Designing a minibinder for a Myxococcota thioredoxin domain-containing protein

The starting design was a 65-residue minibinder that laid a short strand against its target, a thioredoxin domain-containing protein from Myxococcota, and rested two helices beside it. All structures and binding effects here are computational predictions, which only experiments could confirm.

Target sequence: MIELVNAERARAQTDDRQLLVYVGASWCEPCQYFHDAVDGGSLDQVFPNLRLLEFDLDRDRDRLAAAGYSSQMIPLFVAPGPDGRAGPRRTEGGIKGPGAVDNLRPRLEALLAAARADQN

Starting binder: QPGRMMIRPEDALDAVLFGPGYEPEEVIAVLKEFGIDFEDKLEKAKPKQSPERLAELKRAYKEAQ

A model of the two together, with the target as the first chain:
């Protein structure tokens, strides 16, 4: 897992994007709303500099735990630390219903800003 | 806008297969962890990779069997 995180972080930097690790699941309603917004392109102008490396809570359980990306709540967004293990900046959980993406938007903005500030 | 916002592990692995500096054993280990078909990924990589790189990946796959 750490190898993929580090490789994608380097690629994201060449694309002028900031990497977060994303954890979701097919049964997660807020995750479904978020995924649909990403696929529909409605978040492209809001987050022009975001890259998400997507993992599944159930499929990837052991590798997530081993690298420090485990959580009780999804959708989970985590800024990786320097070694590709989970850093301290994260946001977790969401709300059901059509307000799910609007709930996540300001939280992602704050997370990206905090993670960027940590880089100096 | 360069690249896309959301990358799945299988898409990130395609980039690793094409990227310089990644060990073939690391590629094979990640493919095994995610249950991704090595032969399918190798076939899609063929036009973009040197015969030497393809041979290294095949060797690492056999050793991991």
């Amino acid at each position: 897992m750490i190898e993929l995180v580090n490789a994608e972080r380097a690629r994201a930097q060449t694309d002028d994007r900031q990497l977060l690790v994303y954890v979701g699941a097919s049964w997660c309603e807020p995750c479904q709303y978020f995924h649909d917004a990403v696929d529909g392109g409605s978040l492209d102008q809001v987050f022009p500099n975001l890259r998400l490396l997507e993992f599944d809570l159930d499929r990837d359980r052991d590798r997530l735990a081993a690298a420090g990306y485990s959580s009780q709540m999804i959708p989970l967004f985590v800024a990786p630390g320097p070694d590709g293990r989970a850093g301290p900046r994260r946001t977790e959980g969401g709300i059901k219903g059509p307000g799910a993406v609007d709930n996540l938007r300001p939280r992602l903005e704050a997370l990206l800003a905090a993670a960027r500030a940590d880089q100096n | 806008q360069p690249g896309r916002m959301m990358i799945r592990p299988e898409d990130a692995l395609d980039a690793v297969l094409f990227g310089p500096g990644y060990e073939p054993e690391e590629v094979i280990a990640v493919l095994k962890e995610f249950g991704i078909d090595f032969e399918d990924k190798l076939e899609k990589a063929k036009p973009k990779q040197s015969p030497e790189r393809l041979a290294e990946l095949k060797r690492a796959y056999k050793e991991a069997q």

Binder Met5 and Ile7 made backbone hydrogen bonds with target Leu52 and Glu54, while the side chains of Met5 and Met6 lay on a largely hydrophobic patch around target Val38. The binder's first two helices met target Leu4, Phe55 and Arg63. Each candidate added one binder mutation to the working design, the best so far, and was compared with it.

The first candidate, K41F, was predicted to improve binding and became the working design. Position 41 lay in the binder's third helix, where neither lysine nor phenylalanine made steady contact with the target. Binder Ile7, Ala12 and Val16 gained contacts while Pro2 and Met5 lost some, so any benefit was probably indirect.

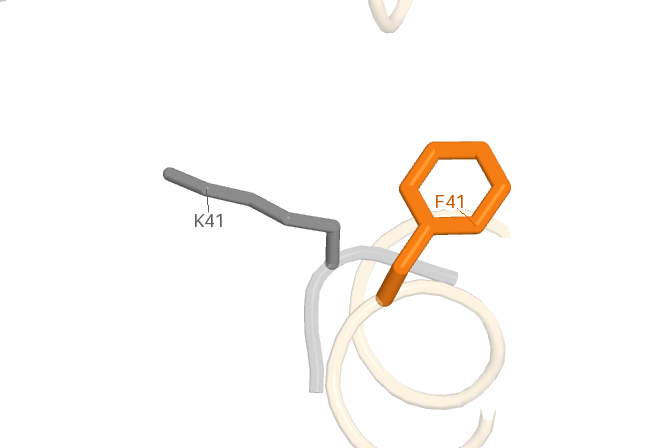
K41F, with the old binder laid onto the new pose and no target residue near enough to draw; close-ups show the old side chain in gray, the new in orange and target residues in blue. Only one of the repeated predictions is pictured each time, with dashes for its possible hydrogen bonds; some don't hold up in repeat predictions, and the text doesn't count them.

P9L, in the binder's first helix, was computed to be favorable and was carried forward. Proline had packed against target Phe55. Leucine kept that contact, reached target Arg59 and formed a backbone hydrogen bond with target Glu54. Unlike proline, leucine has a backbone NH to donate, which may have helped extend the pairing between the chains.

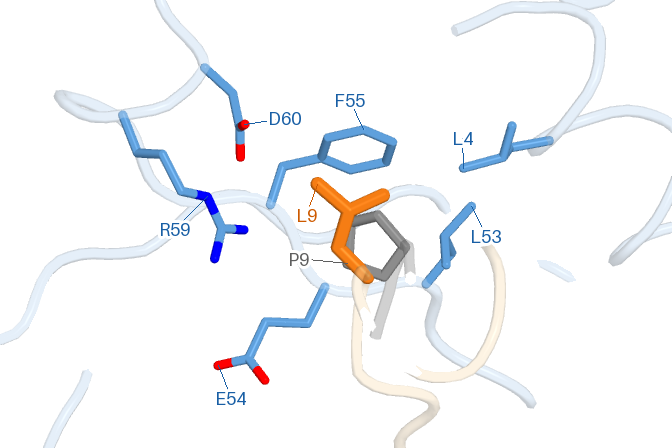
P9L with target Glu54, Phe55 and Arg59 among the surrounding residues.

With M5L, predicted binding was essentially unchanged, and the working design kept methionine. Leucine lost the packing against target Leu52 but retained the backbone bond to it, along with contacts to target Val38, Leu43 and Leu50. Either aliphatic side chain seemed to suit this greasy patch.

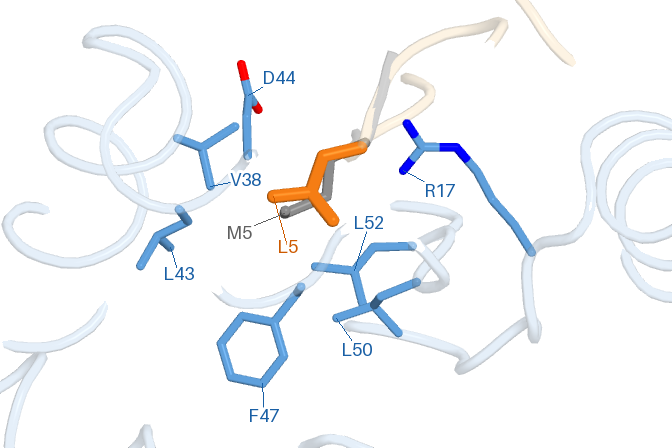
M5L near target Val38, Leu43, Leu50 and Leu52.

E10M was predicted to impair binding severely. In the binder's first helix, Glu10 had formed a salt bridge with target Arg59, whereas methionine found no steady partner. Removing the negative charge beside that arginine was the likely cost.

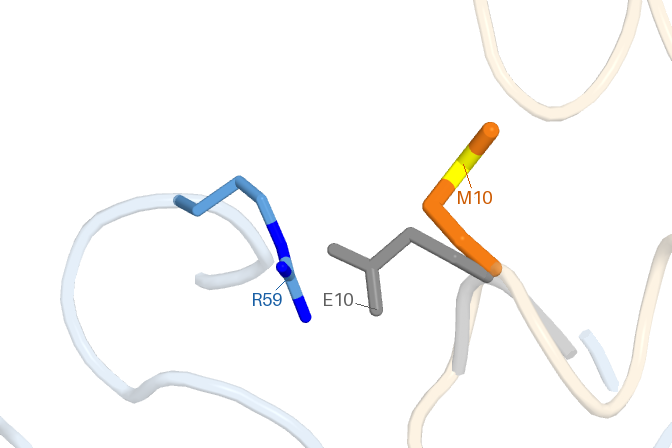
E10M beside target Arg59.

The computed effect of P2L, near the binder's N-terminus, was neutral, and it was not kept. Proline had touched target Asp15 and made backbone hydrogen bonds to target Arg17 and Arg51. Leucine held none of these, although new bonds from binder Glu33 to the target backbone may have compensated.

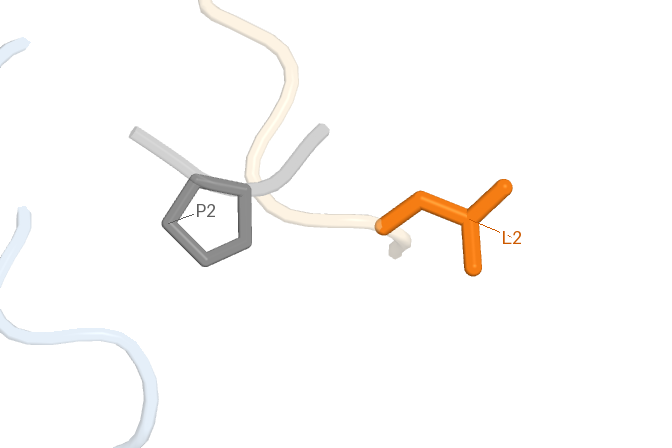
P2L, with the old binder laid onto the new pose and no target residue within drawing range.

A12R was computed to be strongly unfavorable. Alanine, in the first helix, had sat against target Glu8, and an arginine might seem a natural partner for that acid. The mutant could not be placed reliably on the target, however, so its contacts are unknown. Plausibly there was too little room for such a long side chain.

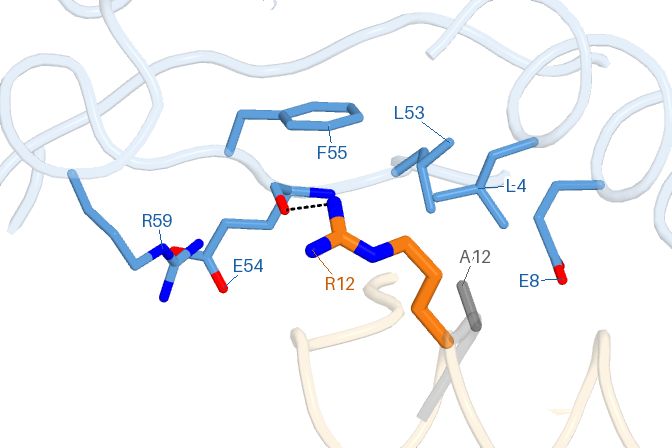
A12R with target Leu4, Glu8 and Phe55 among the residues drawn.

E10F brought a large predicted impairment of binding. Phenylalanine did pack against target Arg59, but it could not replace glutamate's salt bridge, and binder Glu33 lost its own bridge to target Arg63. As with methionine, a hydrophobic side chain appeared to be a poor substitute for the acid.

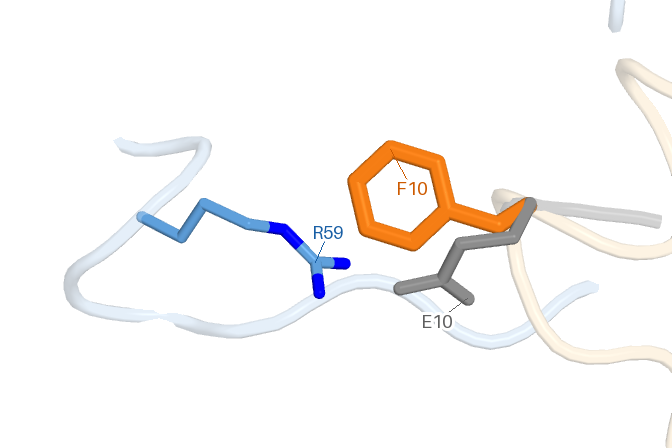
E10F next to target Arg59.

M5Y was computed to be unfavorable. Tyrosine kept the backbone bond to target Leu52 and still touched target Val38 and Leu50, but lost the packing on Leu43 and Leu52. Binder Pro2 and Gly3 also lost their bonds to target Arg17. A patch that accepted leucine may have been unable to seat a rigid ring with a polar tip.

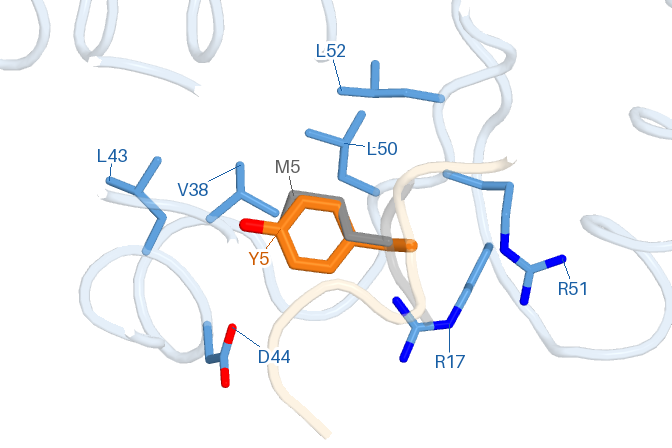
M5Y among target Val38, Leu43, Leu50 and Leu52.

R4Y left predicted binding about where it was, so arginine stayed. Both residues, in the loop before the binder's strand, hydrogen-bonded to target Arg51 through their backbone, which probably explains why the side chain mattered little.

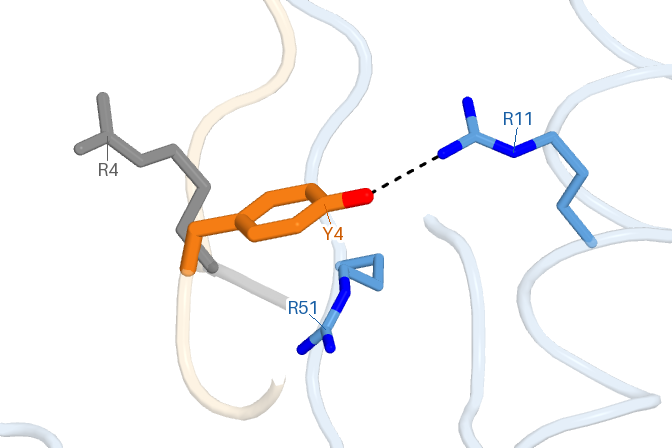
R4Y with target Arg11 and Arg51.

For E10D, the calculation showed no appreciable change, and glutamate was retained. The shorter aspartate only grazed target Arg59 and no longer formed the salt bridge. Set beside the methionine and phenylalanine results, this suggested that a negative charge near the arginine mattered more than a direct bridge.

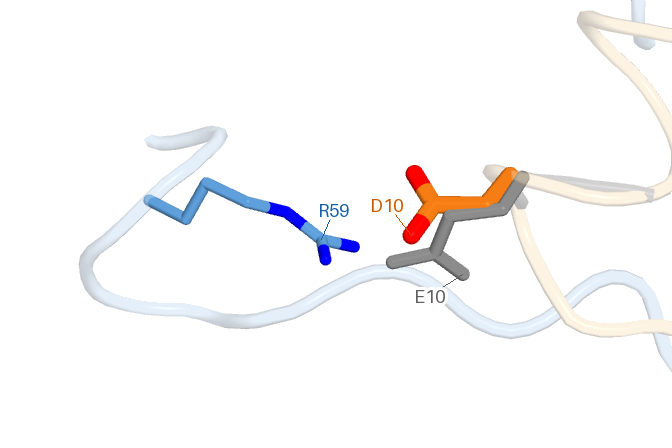
E10D alongside target Arg59.

E33M, in the binder's second helix, was predicted to impair binding. Glutamate had hydrogen-bonded to the backbone of target Met1 and formed a salt bridge with target Arg63, despite lying near the like-charged target Glu3. Methionine merely brushed Met1 and Arg63. Losing the polar interactions apparently outweighed any relief from repulsion.

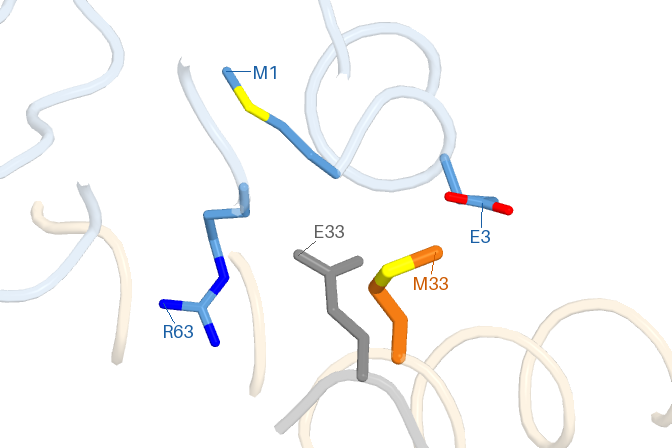
E33M with target Met1, Glu3 and Arg63.

Q1P was computed to be neutral and was set aside. The binder's terminal glutamine had scarcely reached target Asp15, while proline packed against target Arg17, Pro48 and Asn49 and made a backbone bond to Arg17. The extra contacts did not translate into a better design.

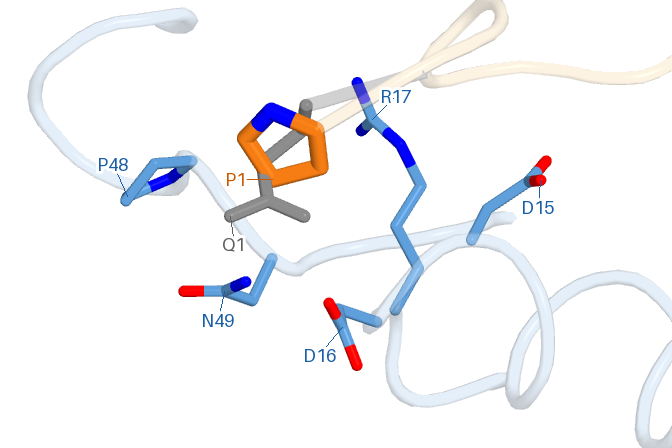
Q1P near target Asp15, Arg17, Pro48 and Asn49.

F34K was predicted to impair binding sharply. From the second helix, the binder's phenylalanine had packed against target Leu4 and Arg63. Lysine held neither contact, and binder Val30 came away from target Glu3 and Leu4. A positive charge was probably ill suited to a site between a leucine and an arginine.

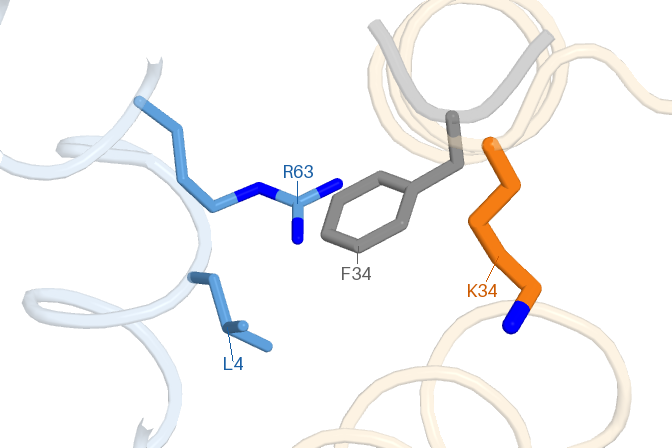
F34K with target Leu4 and Arg63.

Predicted binding held steady with P2I, which was not adopted. Isoleucine kept proline's backbone bond to target Arg51 but gave up target Asp15 and Arg17, and binder Glu33 again gained bonds to the target backbone. Together with P2L, this suggested that the proline's contacts were dispensable.

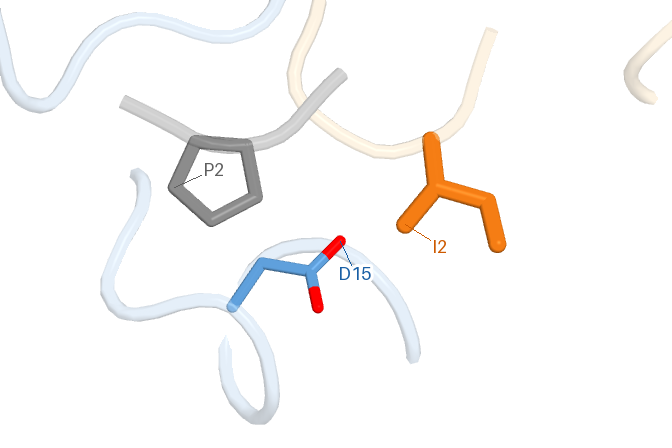
P2I near target Asp15, with the old binder laid onto the new pose.

F34D was computed to be unfavorable. Aspartate gave up the ring's packing and made only glancing contact with target Met1 and Arg63, while binder Val30 again left target Leu4. Its charge may have suited Arg63 better than lysine's did, but the decline with both pointed to a need for hydrophobic bulk.

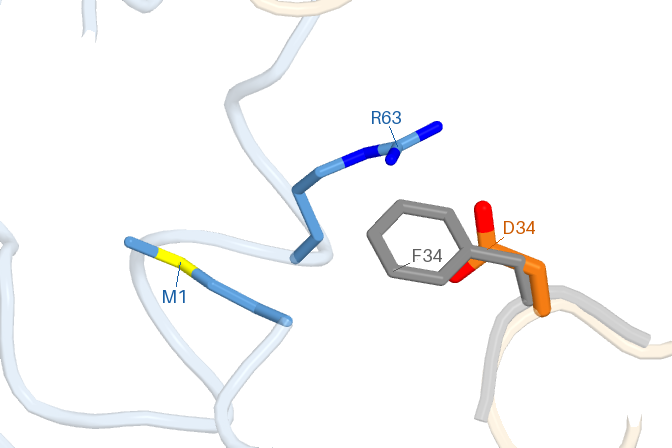
F34D with target Met1 and Arg63, the old binder laid onto the new pose.

L13F, in the first helix, was predicted to impair binding substantially. Phenylalanine packed against target Leu4, which leucine had only skimmed, but binder Met5, Ala12 and Val30 each lost a contact. The larger ring may have pushed the binder out of its fit, though the contacts alone did not explain so large a drop.

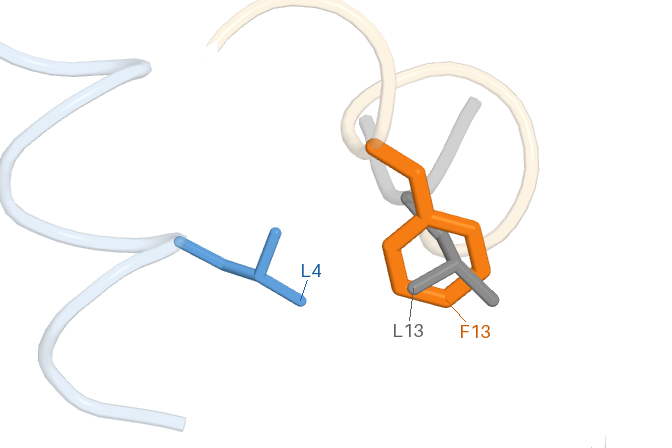
L13F against target Leu4.

E33D made no real difference to computed binding, and the working design stayed as it was. Aspartate lost the salt bridge to target Arg63 but hydrogen-bonded to the backbone of target Met1, Ile2, Glu3 and Leu4. Acidic side chains often cap the exposed NH groups at the start of a helix, and that may have balanced the loss.

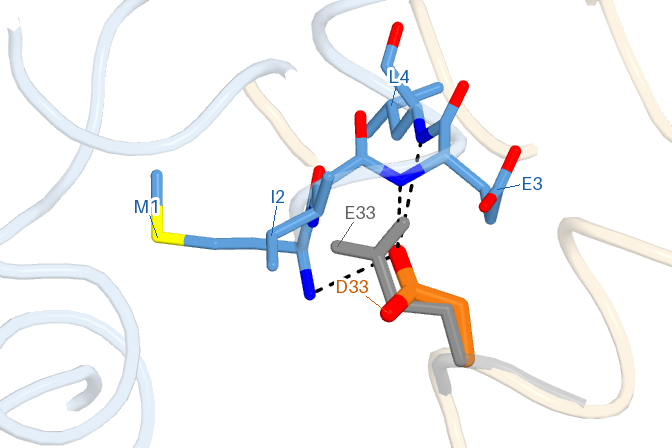
E33D with target Met1 through Leu4, the old binder laid onto the new pose.

Y22F was predicted to improve binding and joined the working design. In the loop between the binder's first two helices, tyrosine had packed against target Ala7 and hydrogen-bonded to target Arg11. Phenylalanine kept only the packing. Elsewhere, binder Ala12 gained contact with target Leu4, and binder Glu33 lost its salt bridge. The hydroxyl may have cost more to strip of water than its bond repaid, but the contacts gave no clear explanation.

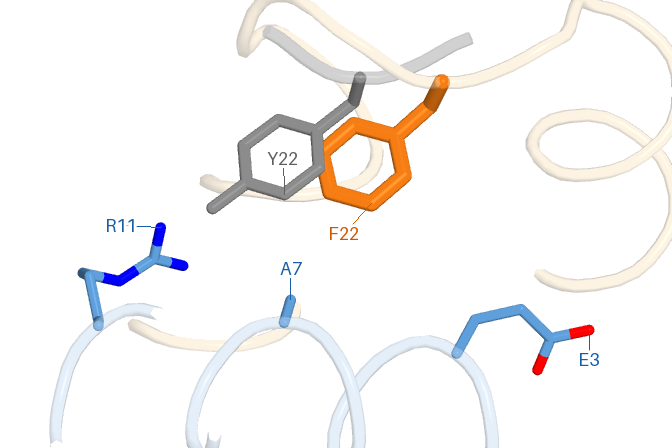
Y22F with target Glu3, Ala7 and Arg11.

E33Y was computed to be highly unfavorable. Tyrosine still packed against target Met1 and Arg63 but lost glutamate's hydrogen bond to the Met1 backbone, and binder Pro2, Ile7 and Ala12 lost contacts too. The Arg63 salt bridge was already absent, so this result, like those for methionine and aspartate, suggested that an acid bonding to the target backbone was what counted.

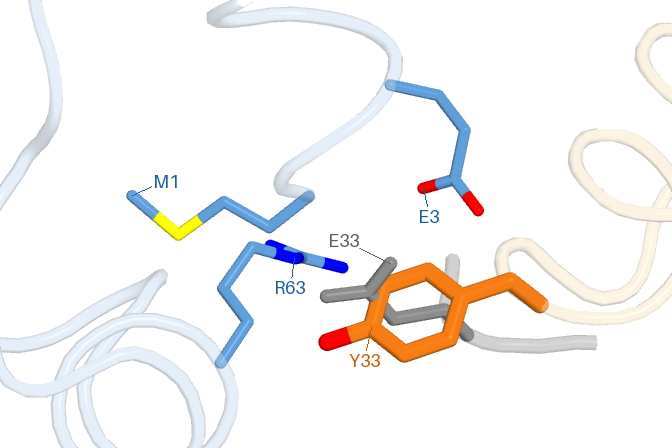
E33Y beside target Met1, Glu3 and Arg63.

The best design overall combined K41F, P9L and Y22F. It had a confidently modelled interface and was predicted to bind far better than the starting design.

Final binder: QPGRMMIRLEDALDAVLFGPGFEPEEVIAVLKEFGIDFEDFLEKAKPKQSPERLAELKRAYKEAQ

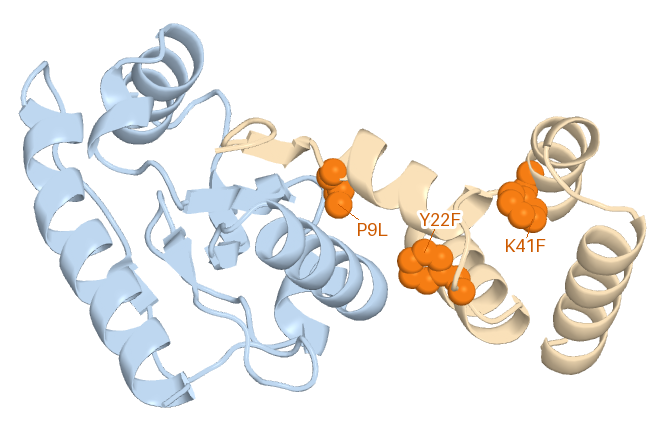
The final complex, with the target in pale blue, the binder in pale orange and the side chains changed from the start as orange spheres.

For this target, the predictions favor a binder that pairs its backbone with target Leu52 and Glu54 through positions 5 and 7, with methionine or leucine at position 5 on the patch around target Val38. Binder Met6 and Ile7 also packed along this stretch, though neither was varied. Leucine was preferred to proline at position 9, against target Phe55, and phenylalanine to tyrosine at position 22, against target Ala7. Phenylalanine at position 41 helped without any steady contact.

Around target Leu4, the predictions favor a close hydrophobic fit, with alanine at binder position 12, leucine at 13 and phenylalanine at 34. They also favor two acids, either glutamate or aspartate: one at position 10 near target Arg59, and one at 33 by the target's N-terminal backbone. Positions 1, 2 and 4 tolerated the changes tried. The changes to avoid, by these calculations, are hydrophobic replacements for either acid, a charge at 34, and bulkier residues such as tyrosine at 5, arginine at 12 or phenylalanine at 13.